# Mutating a nanobody against TfoX

The starting design is a nanobody (VHH) that sits against the DNA transformation protein TfoX from Pseudomonadota, using all three CDR loops and part of its framework.

Starting design: EVQLVESGGGLVQPGRSLTLSCAASGFTVEDLYMGWYRQAPGKQRELVAAILGTMIEYADSVKGRFTISRDNAKNSIYLQMNSLRPEDTALYYCAAIDLEGPRDYWGQGTQVTVSS

Target: MVSEYIEYLKEAFAEFGEIRARKMFGGYGLYHDDVMIGLVAEDTLYLKVDSETVSCFEERGLSQFMYPKGQKMVGMSYYQAPEEALEDPSEMCHWATLAYGAALRSRQ

Here is the predicted structure of the unmutated complex.
Amino acid sequence: MVSEYIEYLKEAFAEFGEIRARKMFGGYGLYHDDVMIGLVAEDTLYLKVDSETVSCFEERGLSQFMYPKGQKMVGMSYYQAPEEALEDPSEMCHWATLAYGAALRSRQ
Amino acid sequence: EVQLVESGGGLVQPGRSLTLSCAASGFTVEDLYMGWYRQAPGKQRELVAAILGTMIEYADSVKGRFTISRDNAKNSIYLQMNSLRPEDTALYYCAAIDLEGPRDYWGQGTQVTVSS
Repeated sequence: MVSEYIEYLKEAFAEFGEIRARKMFGGYGLYHDDVMIGLVAEDTLYLKVDSETVSCFEERGLSQFMYPKGQKMVGMSYYQAPEEALEDPSEMCHWATLAYGAALRSRQ
Repeated sequence: EVQLVESGGGLVQPGRSLTLSCAASGFTVEDLYMGWYRQAPGKQRELVAAILGTMIEYADSVKGRFTISRDNAKNSIYLQMNSLRPEDTALYYCAAIDLEGPRDYWGQGTQVTVSS
């Protein structure tokens, strides 16, 4: 099912551009132009955020990706994609552009 | 600058063992997603084993035969490969993925060839 979800996502991202998936611990990393813009865990897409974009996700109540590190849960700069992005490629283009911008800014 | 240097590959007979090492510089191995990937001729690069914090995951094809470990004092990760099979033949890469940054780092790879 994970590979079917990845193929679905490639179609959902069609207006934004080409994405590639790399198998990672527990899921996939999603890349555009060799830049990681998202991750997939348990058939849930999370998109890269930073201080400039995170409020857009928080205002909608979207969940932060969390993973266990030792005895603590650690949040990462990835937030669940809104449902409209999964359903409408033009919406995904908007949200993916925010993620790509956040990812490029983190390279600096 | 980030560097990953793999070593320990070679030609071995089926059923034998090898240990791969990956020495890291420019970051702390404990802080990142670290993994071993492999690519056989004509195939896509695939995940073999990964470690993040205290979590460890293996590809189904290597469970029970391969063990990933991390030595924070030597800033290195290792892959112990036991009961090697011809289908394990591949170029093995060490990878460091900074999930908070946009960039992955890869070593040059070390060749493992399993042949009678």

Numbering is sequential along each chain and follows no antibody scheme. Binder Tyr33, Leu47, Ala50, Met55 and Ile97 gather around target Met24 and Phe25. CDR2 also reaches target Tyr67 to Gly70, while CDR3 meets target Arg22, Met36, Lys48, Ser77 and Arg107.

All structures and outcomes here are computed, and none is confirmed by experiment. Each candidate is built on the current lead, and its mutations carry forward only if it comes out ahead.

## Candidate 1: E100D

Binder Glu100 in CDR3 forms a salt bridge with target Lys48, rests against Met76 and hydrogen-bonds to Ser77. What does a shorter acid do?

Result: The candidate comes out about level in the prediction. Asp100 keeps target Met76 and Ser77 and trades the salt bridge for a backbone hydrogen bond to Lys48, suggesting that either acid fits.

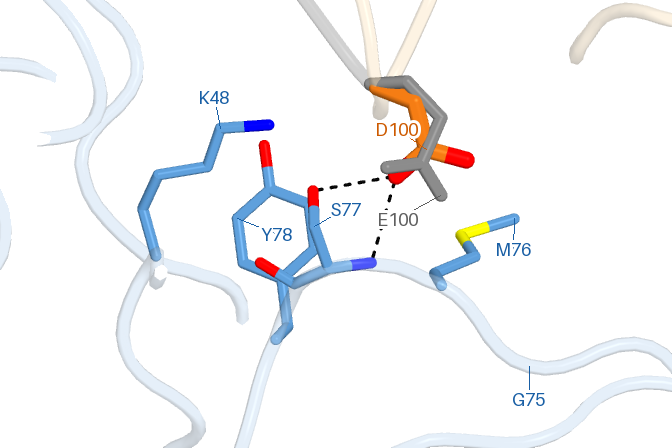
E100D beside target Lys48, Met76 and Ser77, with the old side chain gray, the new one orange and target residues blue. Dashes in these pictures mark polar contacts in a single prediction; only those that persist from model to model count as bonds in the text.

## Candidate 2: M34A, E100D, D104A

Binder Met34 in CDR1 has no stable contact. In CDR3, Glu100 meets target Lys48, Met76 and Ser77, and Asp104 pairs with target Arg22 and hydrogen-bonds to Tyr31. What if all three shrink?

Result: The prediction hardly moves. Ala34 and Ala104 make no lasting contacts, and Asp100 behaves as before. The contacts do not explain why losing Asp104 shows no net cost.

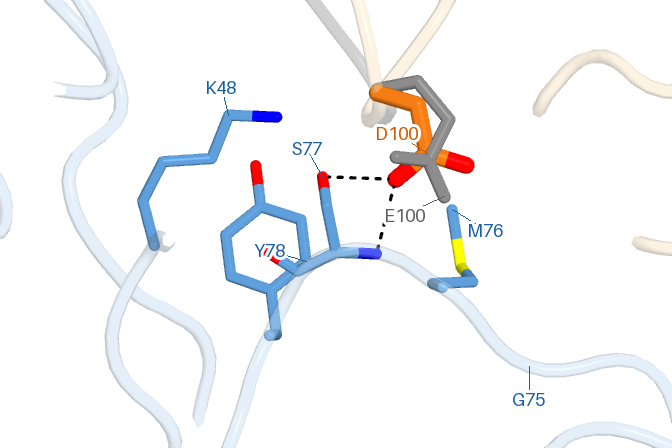
E100D with target Lys48, Met76 and Ser77.

## Candidate 3: G101R, D104K

Binder Gly101 in CDR3 only grazes target Ser106, while Asp104 engages target Arg22 and Tyr31. How do two positive side chains fare?

Result: This candidate comes out ahead in the prediction and becomes the current lead. Binder Arg101 and Arg103 hydrogen-bond to the backbone of target Arg107, and Pro102 gains target Met36. These gains may outweigh placing Lys104 near the like-charged target Arg22, which also loses binder Trp106.

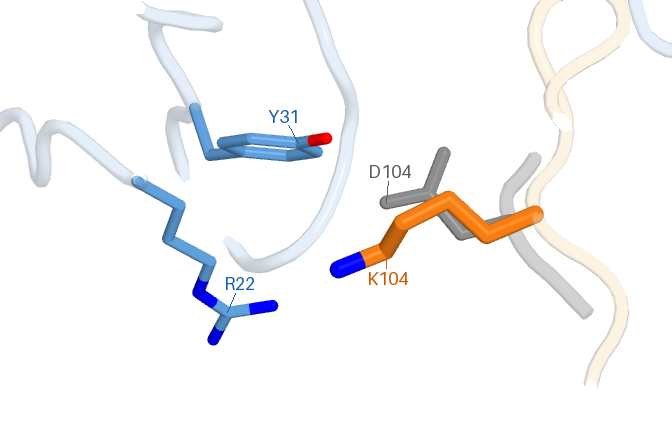
D104K with target Arg22 and Tyr31.

## Candidate 4: L52Y, E100S

Binder Leu52 in CDR2 lies against target Phe25 and Tyr67, and Glu100 holds target Lys48, Met76 and Ser77. Do tyrosine and serine suit these sites?

Result: The pair falls far behind, with no reliable pose predicted. Crowding at 52 or loss of the acid could be responsible.

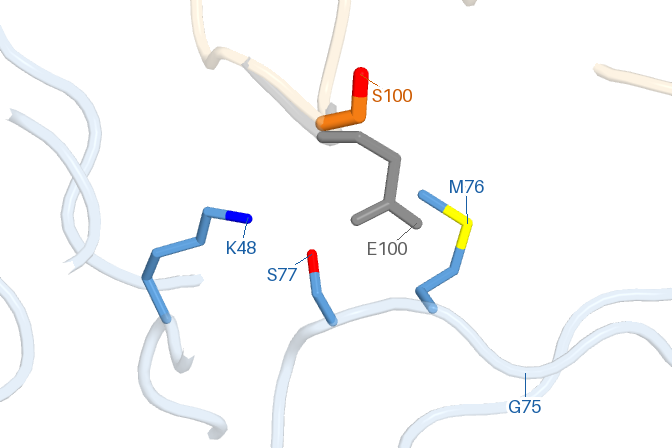
E100S with target Lys48, Met76 and Ser77.

## Candidate 5: D31N

Binder Asp31 in CDR1 forms a salt bridge with target Lys69. Does its charge matter?

Result: The candidate roughly ties with the current lead. Asn31 hydrogen-bonds to target Lys69, apparently an adequate substitute, even though some contacts with target Gly70 and Arg107 lapse.

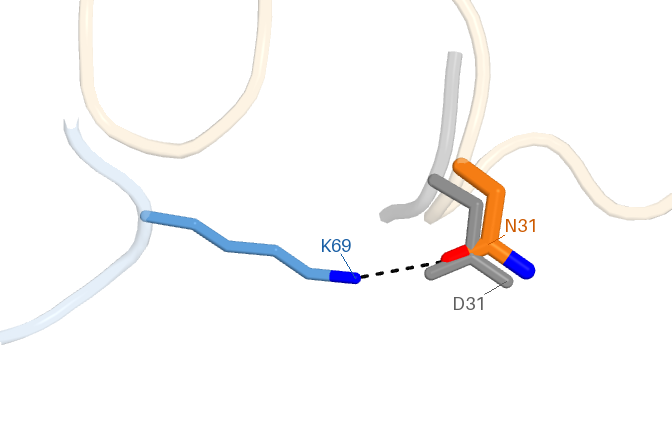
D31N with target Lys69.

## Candidate 6: E100Y, R101S, K104A

In CDR3, Glu100 engages target Lys48, Met76 and Ser77, Arg101 bonds to target Arg107, and Lys104 touches target Tyr31 near Arg22. What if all three lose their charge?

Result: The prediction puts this candidate behind. Ser101 keeps the backbone bond and Ala104 skims target Arg22, but Tyr100 retains only a backbone bond to target Lys48. Losing target Met76 and Ser77 plausibly contributes.

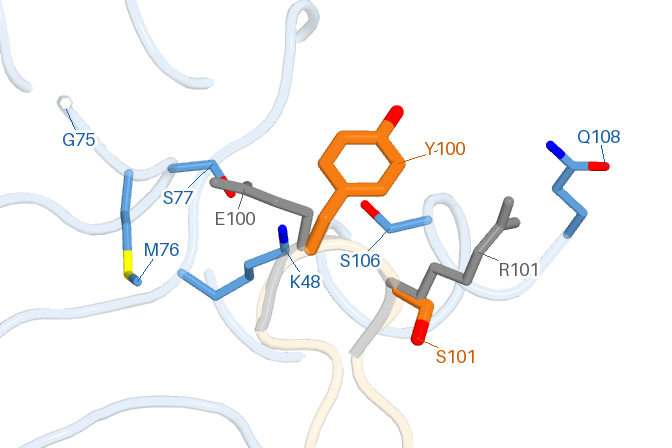
E100Y and R101S with target Lys48, Met76, Ser77 and Ser106.

## Candidate 7: T54E, E100H, R101S

Binder Thr54 in CDR2 hydrogen-bonds to target Pro68 and touches Lys69 and Gly70. Glu100 meets target Lys48, Met76 and Ser77, and Arg101 meets target Arg107. What follows when both loops change?

Result: The candidate comes out behind. Glu54 adds a hydrogen bond to target Gly70 and Ser101 keeps its backbone bond, but His100 loses the salt bridge along with target Met76 and Ser77. The missing acid is again a suspect, although both candidates also share R101S.

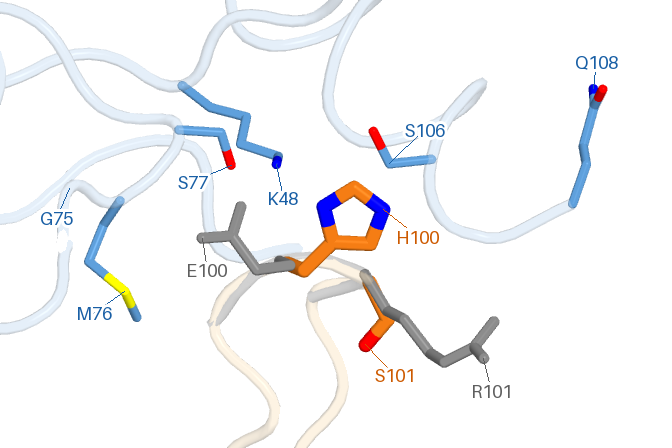
E100H and R101S with target Lys48, Met76, Ser77 and Ser106.

## Candidate 8: L52V

Binder Leu52 nestles against target Phe25 and Tyr67. How does a shorter hydrophobic residue compare?

Result: Valine lands behind in the prediction. It still touches both rings, but binder Thr54 loses its bonds to target Pro68 and its contact with Lys69. Branching close to the backbone may shift CDR2.

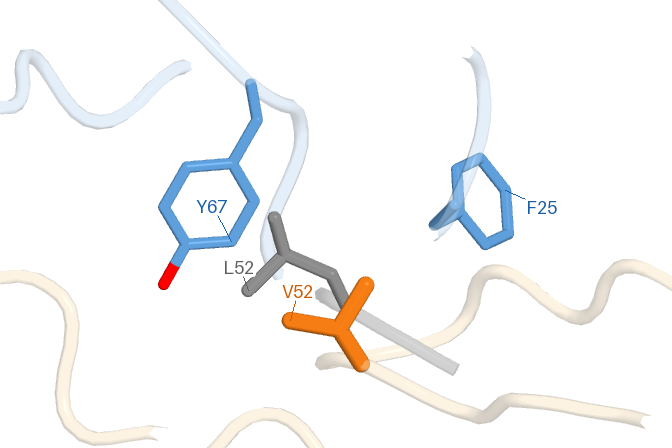
L52V with target Phe25 and Tyr67.

## Candidate 9: L52F, G53A, E100D

Binder Leu52 contacts target Phe25 and Tyr67, Gly53 brushes target Tyr67 to Lys69, and Glu100 meets target Lys48, Met76 and Ser77. What comes of a bulkier CDR2 and a shorter acid?

Result: The prediction is about even. Phe52 keeps both rings, Ala53 leans on target Tyr67 and Asp100 retains target Ser77. The added packing may offset lost hydrogen bonds to target Phe25 and Pro68.

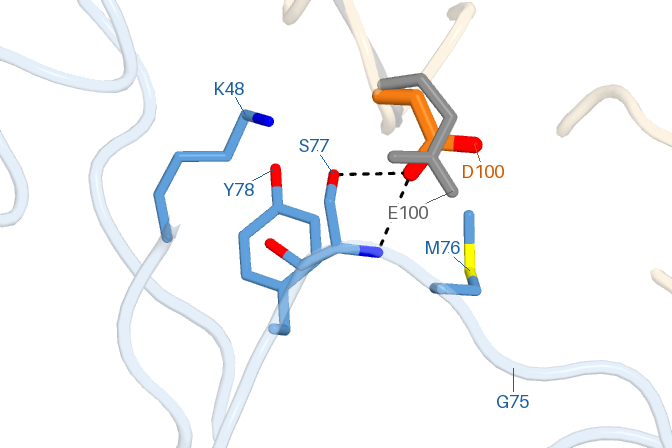
E100D with target Lys48, Met76, Ser77 and Tyr78.

## Candidate 10: T28N, T54S, E57F

Binder Thr28 in CDR1 has no stable contact. In CDR2, Thr54 lies along target Pro68 to Gly70, and Glu57 touches target Phe25 and hydrogen-bonds to Gly26. How do two polar swaps and an aromatic ring fare?

Result: The trio comes out ahead and becomes the current lead. Phe57 lies against target Phe25 and Gly26, Ser54 bonds to the backbones of target Pro68 and Gly70, and Asn28 stays unengaged. A ring plausibly suits this hydrophobic patch, but no mutation can be credited alone.

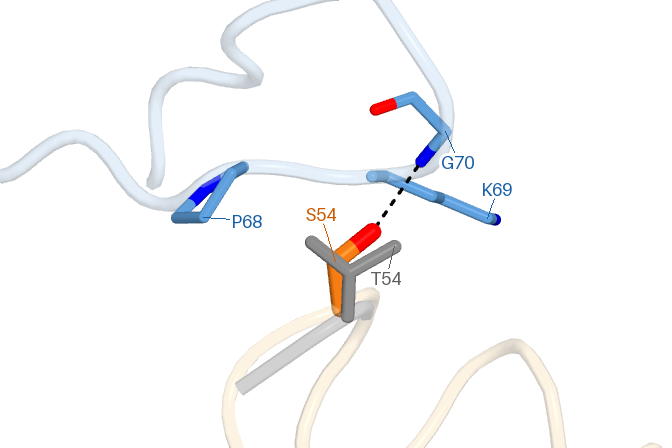
T54S with target Pro68, Lys69 and Gly70.

## Candidate 11: G53D, P102R

Binder Gly53 skims target Tyr67 to Lys69, while Pro102 in CDR3 sits among target Met36, Ala103 and Arg107. What happens with charges here?

Result: The candidate drops far behind, and its placement is uncertain. Either larger, charged side chain may be hard to accommodate.

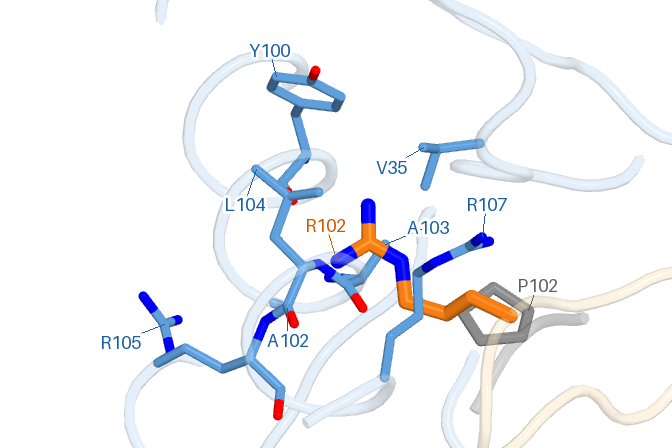
P102R laid onto the earlier design's pose, near target Val35, Ala103 and Arg107.

## Candidate 12: R101Y, K104A

Binder Arg101 bonds backbone to backbone with target Arg107, and Lys104 lies near target Arg22. What does removing both positive charges do?

Result: It leaves the candidate far behind in the prediction. Tyr101 rests on target Ser106, and both it and binder Arg103 lack the earlier bonds to target Arg107. Since Ala104 should ease repulsion, position 101 is the likelier cause.

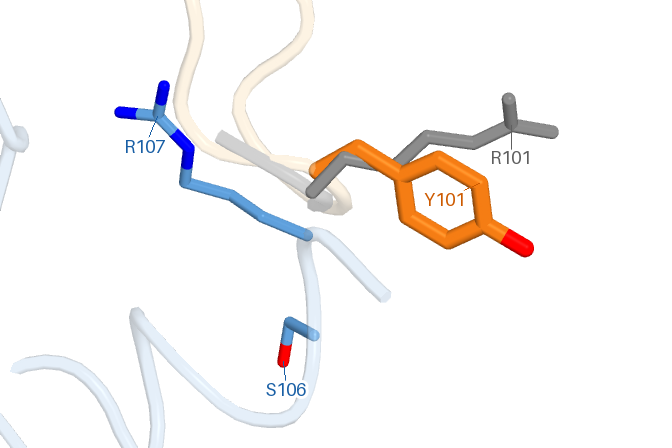
R101Y with target Ser106 and Arg107.

## Candidate 13: Y33D, R101H

Binder Tyr33 in CDR1 covers target Met24 and Phe25, and Arg101 bonds to target Arg107. Can aspartate and histidine stand in?

Result: This pair comes out far behind, without a dependable pose. An acid probably suits the hydrophobic patch poorly, though His101 may share the blame.

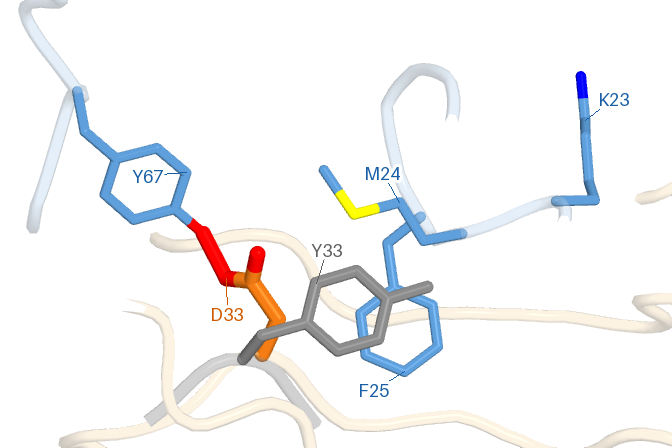
Y33D with target Lys23, Met24, Phe25 and Tyr67.

## Candidate 14: G53A, S54G, R101H

Binder Gly53 grazes target Tyr67 to Lys69, Ser54 bonds to target Pro68 and Gly70, and Arg101 to target Arg107. What if the glycine moves along and histidine takes position 101?

Result: The prediction places the candidate far behind. Ala53 touches target Lys69, which loses its salt bridge with binder Asp31. Gly54 merely brushes target Pro68, and His101 rests on target Ser106. Lost hydrogen bonds in both loops probably contribute.

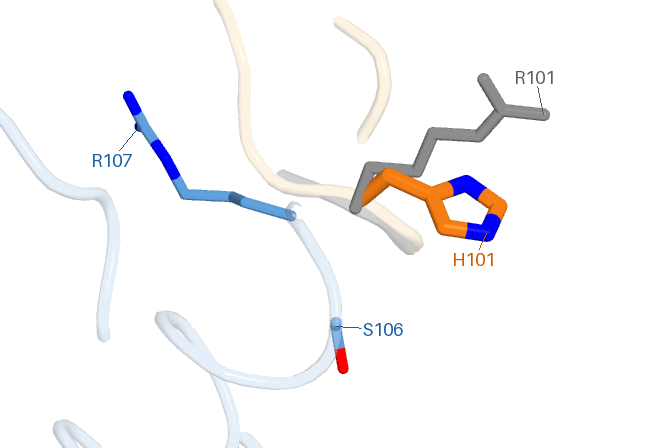
R101H with target Ser106 and Arg107.

## Candidate 15: A50I, P102Y

Binder Ala50 in CDR2 touches target Phe25, and Pro102 fits against target Met36, Ala103 and Arg107. How does extra bulk fare?

Result: The candidate trails far behind, with no trustworthy pose. One or both sites may be too tight.

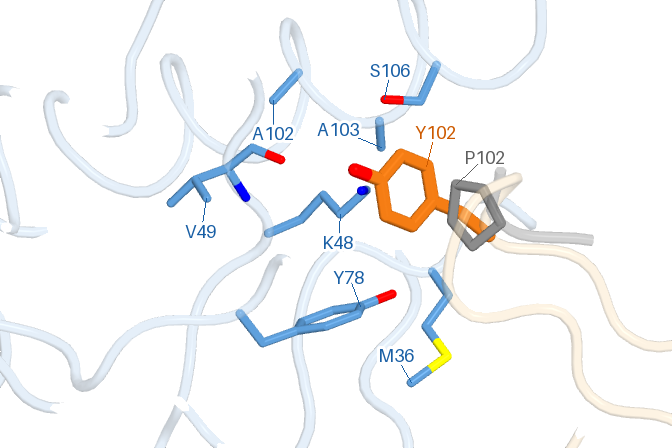
P102Y laid onto the earlier design's pose, near target Met36, Lys48, Tyr78 and Ala103.

## Candidate 16: I51W

Binder Ile51 in CDR2 hardly reaches target Phe25. What does tryptophan do here?

Result: This mutation alone puts the design far behind, and the pose is unresolved. The position usually faces a nanobody's core, so a changed shape may disturb the support for CDR2.

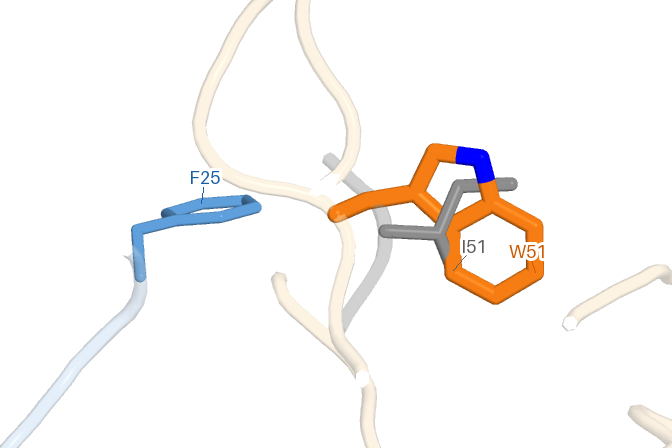
I51W laid onto the earlier design's pose, beside target Phe25.

## Candidate 17: I51L, R101T, P102A

Binder Ile51 skims target Phe25, Arg101 bonds to target Arg107, and Pro102 touches target Met36, Ala103 and Arg107. How do an isomer and two smaller residues compare?

Result: Together they come out far behind. Leu51 has no stable contact, Thr101 and Ala102 only graze the target, and binder Glu100 loses target Met76. CDR3 seems to loosen, though Leu51 may also matter.

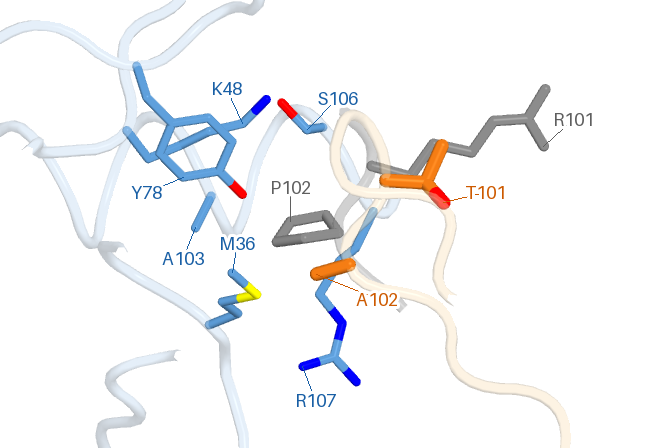
P102A and R101T with target Met36, Ala103, Ser106 and Arg107.

## Candidate 18: K104D

Binder Lys104 sits close to the like-charged target Arg22. What happens when the original aspartate returns?

Result: The candidate comes out far ahead in the prediction and becomes the current lead. Asp104 forms a salt bridge with target Arg22 and a hydrogen bond to Tyr31, while binder Tyr37 and Trp106 close in on that arginine. Because alanine is tolerated here in candidate 2, relief of repulsion may matter alongside the restored bonds.

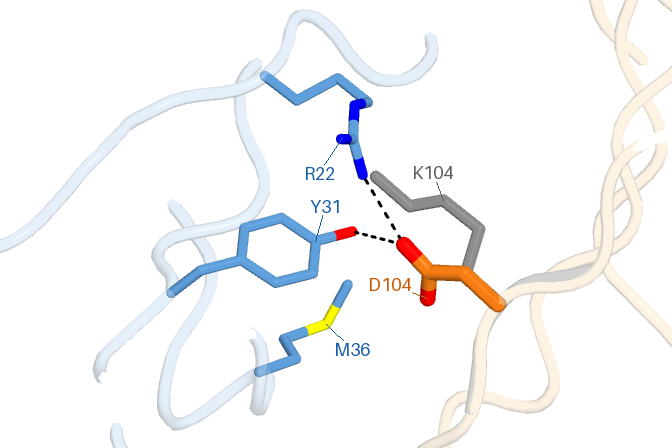
K104D with target Arg22, Tyr31 and Met36.

## The design with T28N, T54S, E57F and G101R

Candidate 18 is the best overall, far ahead of the start and with a confidently predicted interface.

Final design: EVQLVESGGGLVQPGRSLTLSCAASGFNVEDLYMGWYRQAPGKQRELVAAILGSMIFYADSVKGRFTISRDNAKNSIYLQMNSLRPEDTALYYCAAIDLERPRDYWGQGTQVTVSS

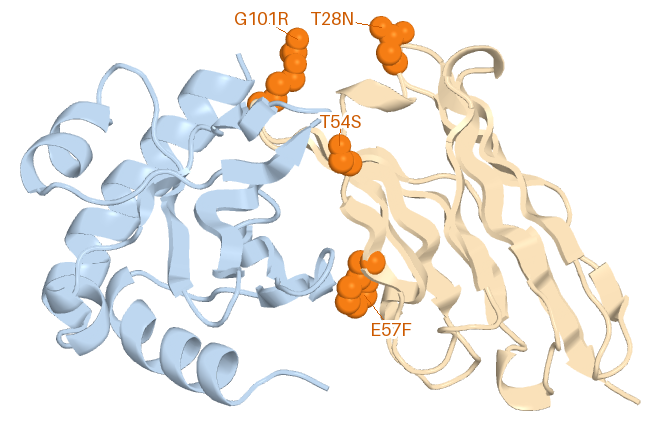
The final complex, with the target pale blue, the binder pale orange and side chains that differ from the start as orange spheres.

## What TfoX wants from a binder

The predictions favor a hydrophobic cradle for target Met24 and Phe25, built from binder Tyr33, Leu47, a small Ala50, Leu52, Met55, Phe57 and Ile97. Nearby, they favor keeping Ile51, a small residue at 53, and serine or threonine at 54 to bond with the target backbone around Pro68.

In CDR3, they favor Leu99 against target Met36 and Met76, either acid at 100 beside target Lys48 and Ser77, and Arg101 and Pro102 against target Arg107. The clearest single gain comes from aspartate in place of lysine at 104, facing target Arg22.

Single mutations argue against Trp51, Val52 and Lys104 in the binder. Combined mutations, which are weaker evidence, also warn against an acid at 33 or 53, bulk at 50, losing the acid at 100, and replacing Arg101 or Pro102.